# Shaping a minibinder against a Burkholderiales oxidoreductase

The starting design is a helical minibinder of 66 residues that sits against an NAD(P)H-dependent oxidoreductase from Burkholderiales.

Target: MSDLRLLGLSGSLRRESNNTALLRTLQDSMPADIELSVKTLHGIPLYDQDLENRGTPRAVVELRVEIAASDGLVICSPEYNCGMPGVLKNALDWASRPASASPMKGKPVLIVTSSPAFTGGVRAQAHLREVLTGMLARVIVWPQVVIAGVHGKVQNGRVADETTVQFLHEAVGGLAAEISLLRRSLA

Starting design: MSKKKRALKIIKALADTFPGKKAKKIKKQYKAAKKSSNDTIRILKKVVDDAFDDDDDADAILKLLK

All structures and outcomes here are computational predictions, not measurements, and only experiments could confirm them.

The binder's first and fourth helices lie along a target helix, where binder I10, A13, L14, I61 and L64 gather around target V65. At one end, binder M1 and R6 meet target D71. At the other, binder T17 hydrogen-bonds to target T56 and R64, and binder D57 forms a salt bridge with target R58.

Each round makes substitutions in the running best, initially the starting design. Substituted positions always belong to the binder.

## Round 1: L to I at position 14, D to K at position 16

Problem: In the first helix, L14 rests on target V65 and D16 on target P98 and A101. How do isoleucine and lysine fare?

Solution: The pair is strongly disfavored by the calculation. I14 only grazes V65, and K16 keeps A101 but loses P98. Poorer packing at either position could be responsible.

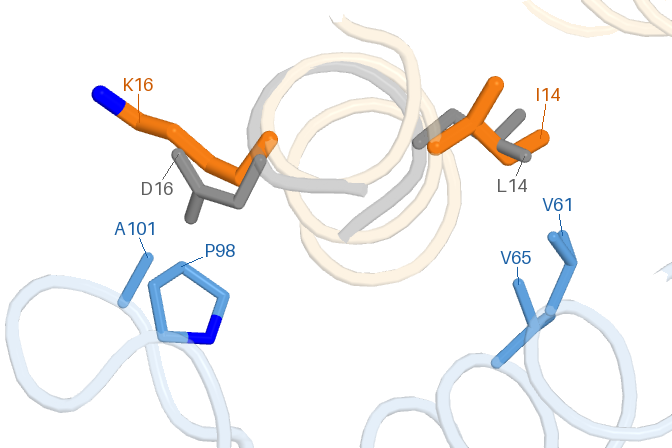
L to I at 14 and D to K at 16 near target V61, V65, P98 and A101, with old side chains gray, new ones orange and target residues blue. In every panel, a dashed line is a polar contact in that particular model; some don't hold up in repeat predictions, and the text doesn't count them.

## Round 2: R to K at position 6

Problem: R6, in the first helix, lies against target R5 and A69, hydrogen-bonds to the A69 backbone and forms a salt bridge with target D71. Can lysine stand in?

Solution: It underperforms badly in silico, and no reliable binding arrangement emerges. Charge alone seems insufficient, perhaps because arginine's broad guanidinium group can bond to several partners at once.

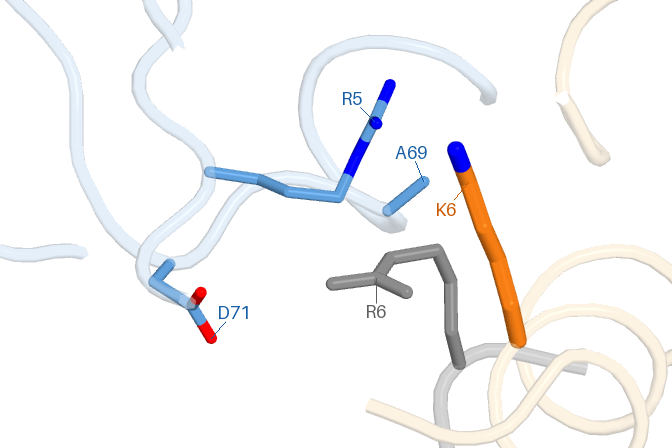
R to K at 6, with target R5, A69 and D71.

## Round 3: M to L at position 1, K to Y at position 66

Problem: M1 touches target D71 and bonds to it through the backbone, while K66 leans on target R5. What happens when both termini change?

Solution: The calculation disfavors the result. L1 trades D71 for a backbone hydrogen bond with target D3, and the Y66 backbone bonds to R5. Losing D71 may matter, though neither substitution is tested alone.

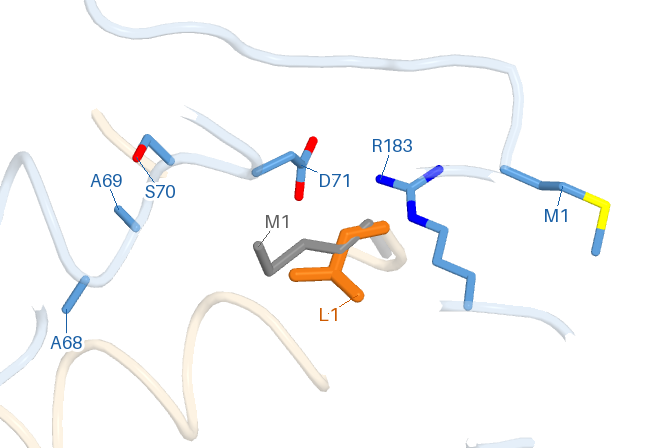
M to L at binder position 1, with target M1, A68, A69, S70, D71 and R183.

## Round 4: I to L at position 10

Problem: I10, in the first helix, fits against target V65 and A69. Will its isomer serve?

Solution: Leucine falls far behind in silico, with no dependable placement on the target. It branches farther from the backbone than isoleucine, so this spot probably selects for shape as well as hydrophobicity.

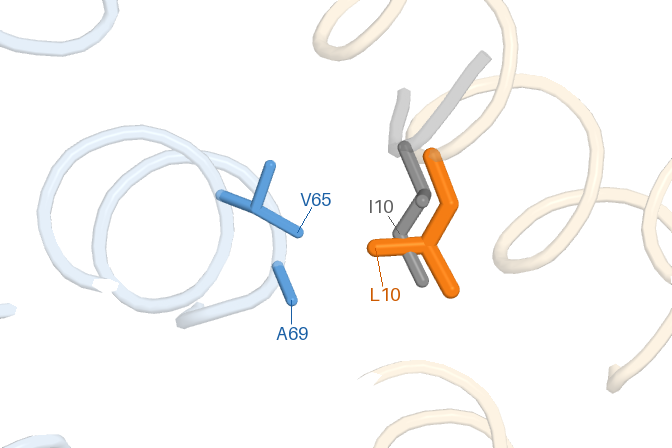
I to L at 10, with target V65 and A69.

## Round 5: K to F at position 9, F to W at position 18

Problem: K9, in the first helix, just brushes target A68, and F18, in the following loop, just brushes target V61. What does more bulk do?

Solution: This design underperforms in silico. Yet F9 settles on A68 and W18 on V61, so the contacts leave the decline unexplained.

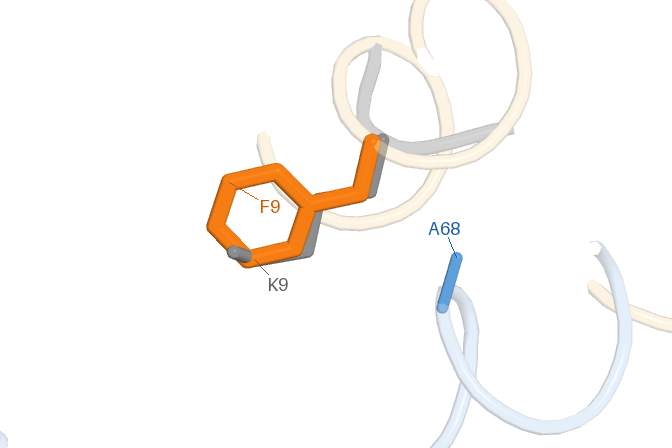
K to F at 9, with target A68.

## Round 6: R to I at position 6

Problem: R6 links target R5, A69 and D71. How does a hydrophobic replacement compare?

Solution: Isoleucine is disfavored by the calculation. It touches only R5, and binder M1 loses its hydrogen bond to D71. The missing polar bonds are a likely cause, though they do not explain why lysine fares worse still.

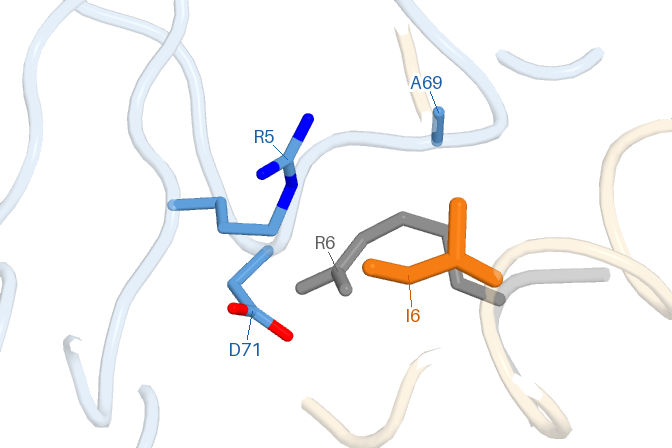
R to I at 6, with target R5, A69 and D71.

## Round 7: R to H at position 6, K to G at position 66

Problem: R6 reaches target R5, A69 and D71, and K66 also touches R5. What follows from shortening both?

Solution: The design underperforms by a wide margin in silico. H6 touches and hydrogen-bonds to R5 alone, while G66 has no lasting partner. Binder M1 leaves D71 and binder I10 leaves A69. A new salt bridge from binder K9 to D71 apparently cannot compensate.

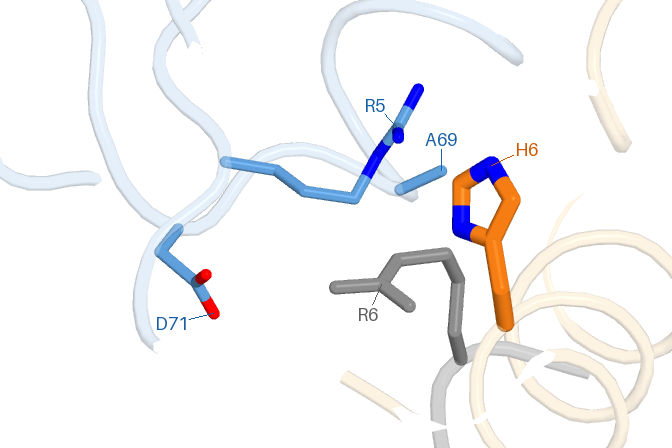
R to H at 6, with target R5, A69 and D71.

## Round 8: D to F at position 16

Problem: D16 lies against the target loop residues P98 and A101. How does an aromatic ring do there?

Solution: The calculation favors it, and F16 enters the running best. It keeps both partners, while binder K9 now rests on target A68 and binder K12 on A101. Proline and alanine offer nonpolar surfaces, which probably suit a ring better than a carboxylate that prefers water.

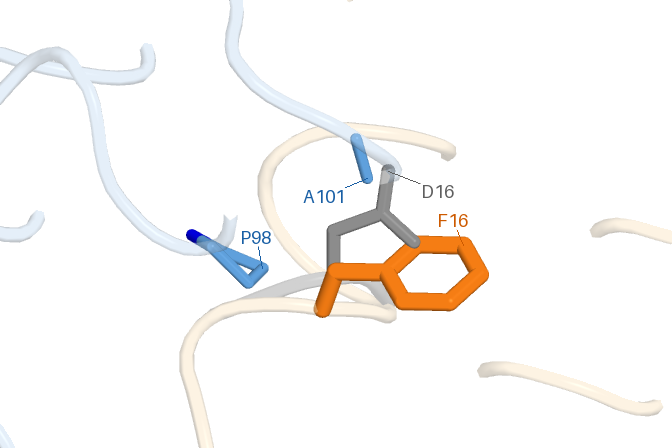
D to F at 16, with target P98 and A101.

## Round 9: R to M at position 6, I to L at position 10

Problem: R6 contacts target R5, A69 and D71, and I10 covers target V65 and A69. How do methionine and leucine work together?

Solution: They are heavily disfavored by the calculation. M6 still lies against R5 and A69 but lacks arginine's polar bonds, and L10 scarcely reaches its partners. Binder M1 also loses D71, and binder K9 loses target A68. Both substitutions plausibly contribute, given the earlier results at these positions.

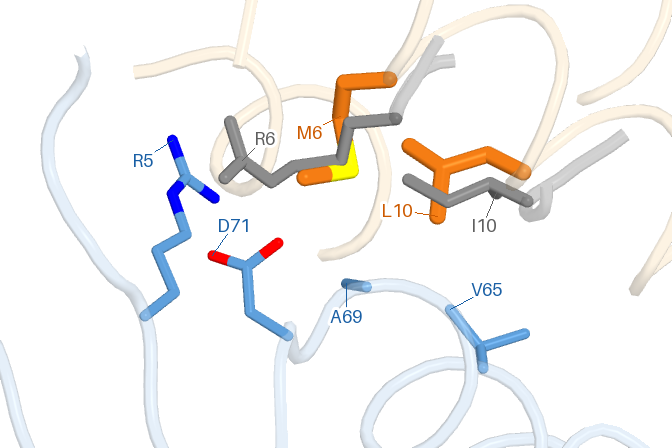
R to M at 6 and I to L at 10, with target R5, V65, A69 and D71.

## Round 10: K to E at position 9, A to K at position 60

Problem: K9 rests on target A68, while A60, in the fourth helix, has no consistent partner. What does rearranging charge do?

Solution: The pair outperforms the running best in silico, and both substitutions are kept. E9 stays on A68, and K60 forms a salt bridge with target E62. That bridge may offset repulsion between E62 and binder D57, but the two substitutions' effects cannot be separated.

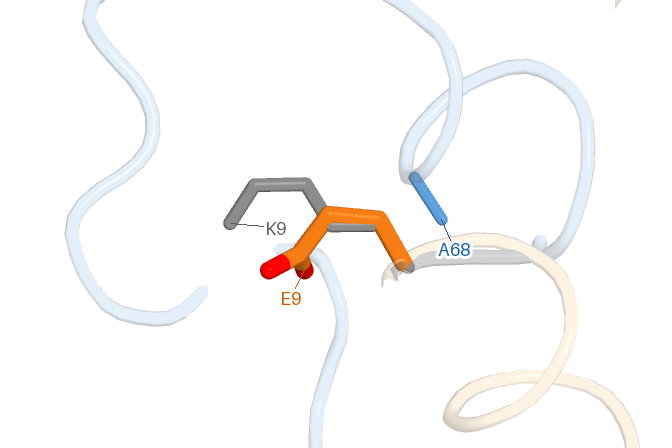
K to E at 9, with target A68.

## Round 11: F to Y at position 18, K to I at position 66

Problem: F18 now sits on target V61, and the K66 backbone hydrogen-bonds to target R5. Do tyrosine and isoleucine make a difference?

Solution: The calculation rates the designs about even, so the running best stands. Both contacts persist, presumably because tyrosine keeps the ring and a backbone bond needs no particular side chain.

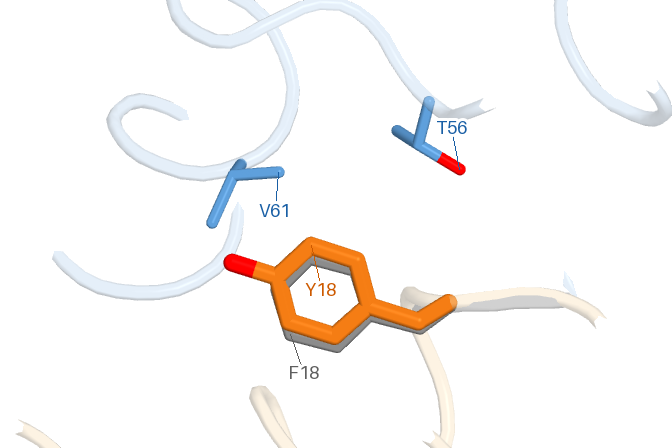
F to Y at 18, with target T56 and V61.

## Round 12: L to I at position 14

Problem: L14 presses against target V65. What does isoleucine do here without an accompanying substitution?

Solution: It underperforms in silico. As in round 1, I14 hardly reaches V65, and this time binder F18 loses target V61. Branching next to the backbone seems to fit poorly here, the reverse of position 10.

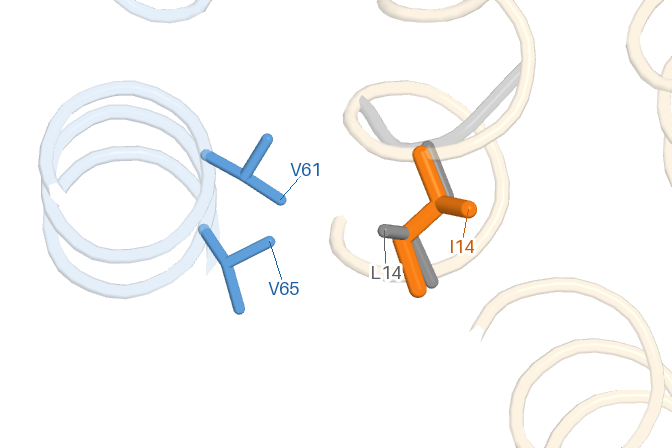
L to I at 14, with target V61 and V65.

## Round 13: M to E at position 1, F to L at position 52

Problem: M1 holds target D71, and F52, in a loop, touches target V61. How do glutamate and leucine compare?

Solution: The combination is disfavored by the calculation. Neither new residue keeps a stable contact, binder T17 loses its bond to target R64, and binder R6 comes near the like-charged target R183. Either substitution could be unsettling the interface.

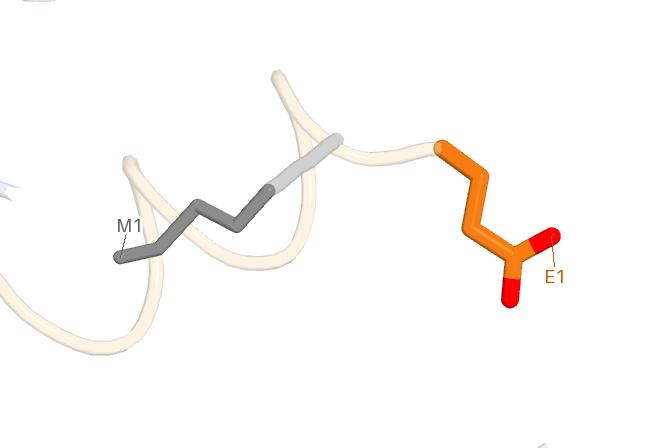
M to E at 1, with the old binder laid onto the new pose.

## Round 14: M to Y at position 1

Problem: M1 meets target D71 through close contact and a backbone bond. Can tyrosine take that role?

Solution: Tyrosine underperforms in silico and finds no regular partner. Again binder T17 loses target R64 and binder R6 nears target R183, so changing position 1 alone can produce these shifts. Methionine's flexible, unbranched chain may fit beside D71 better than the alternatives tried.

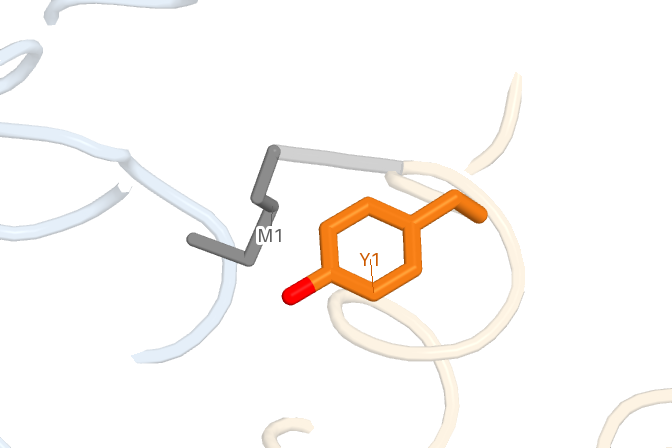
M to Y at 1, with the old binder laid onto the new pose.

## Round 15: P to K at position 19, K to P at position 21

Problem: The loop residue P19 touches target N53 and G55, while K21, in the second helix, has no settled partner. What if they trade places?

Solution: The swap is favored by the calculation and becomes the running best. K19 lies against target E52, and P21 makes no lasting contact. Lysine may suit its acidic neighbor, although no salt bridge appears, and proline may steady the start of its helix. Neither can be credited alone.

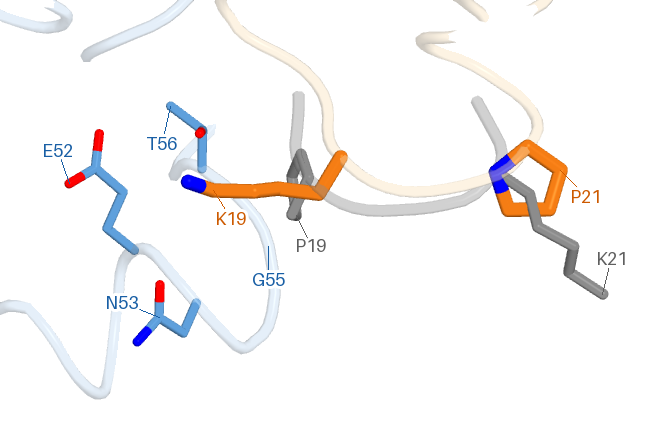
P to K at 19 and K to P at 21, with target E52, N53, G55 and T56.

## Round 16: F to P at position 52, I to N at position 61

Problem: F52 covers target R58 and V61, and I61, in the fourth helix, meets target V65. How do proline and asparagine fare?

Solution: They underperform severely in silico. P52 loses both partners, N61 only skims V65, and binder L64 leaves target E66, although binder T17 moves against target T56. The loss of hydrophobic cover is the likely cause, with each substitution's share unknown.

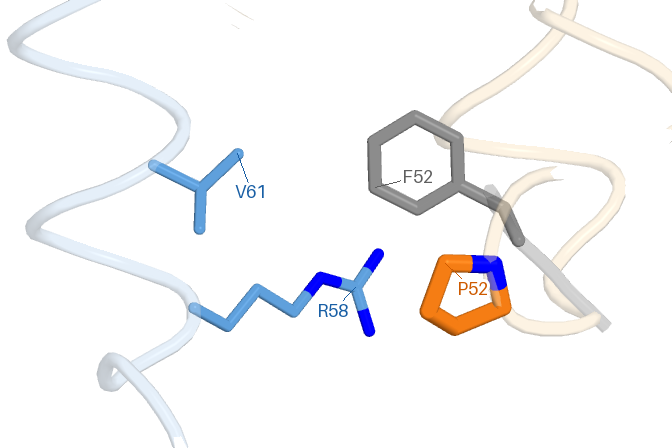
F to P at 52, with target R58 and V61.

## The overall best

The design from round 15 is strongly favored over the start by the calculation, and its interface is predicted with confidence. It carries K to E at position 9, D to F at 16, P to K at 19, K to P at 21 and A to K at 60.

Final design: MSKKKRALEIIKALAFTFKGPKAKKIKKQYKAAKKSSNDTIRILKKVVDDAFDDDDDADKILKLLK

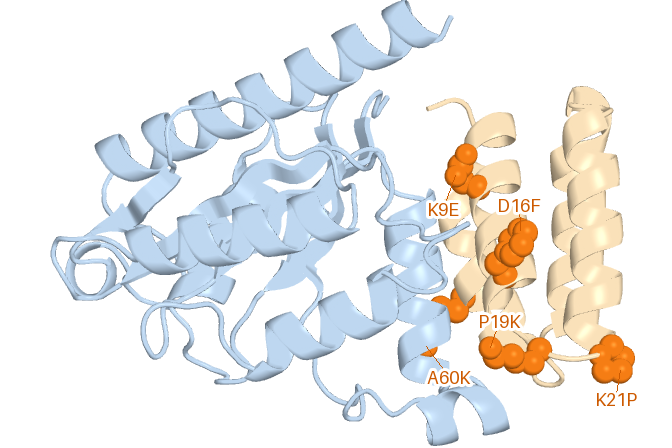
The final complex, with the target pale blue, the binder pale orange and the side chains that differ from the start as orange spheres.

## What this target wants

The predictions favor well-fitted hydrophobic cover over target V61, V65 and A69. Binder position 10 prefers isoleucine and position 14 leucine. Binder F52 and I61 also appear useful, though they change only alongside other residues, and binder A13, T17, D57 and L64 contribute contacts that go untested.

Near target D71, the predictions favor arginine at binder position 6 and methionine at position 1. Against target P98 and A101, they favor phenylalanine at position 16. Lysines facing target E52 and E62, at binder positions 19 and 60, are favored together with P21 and E9, respectively. Binder positions 18 and 66 tolerate tyrosine and isoleucine as a pair.

The calculations advise against replacing binder M1 or R6, exchanging leucine and isoleucine at positions 10 and 14, shrinking positions 52 and 61 together, or adding bulk at both 9 and 18.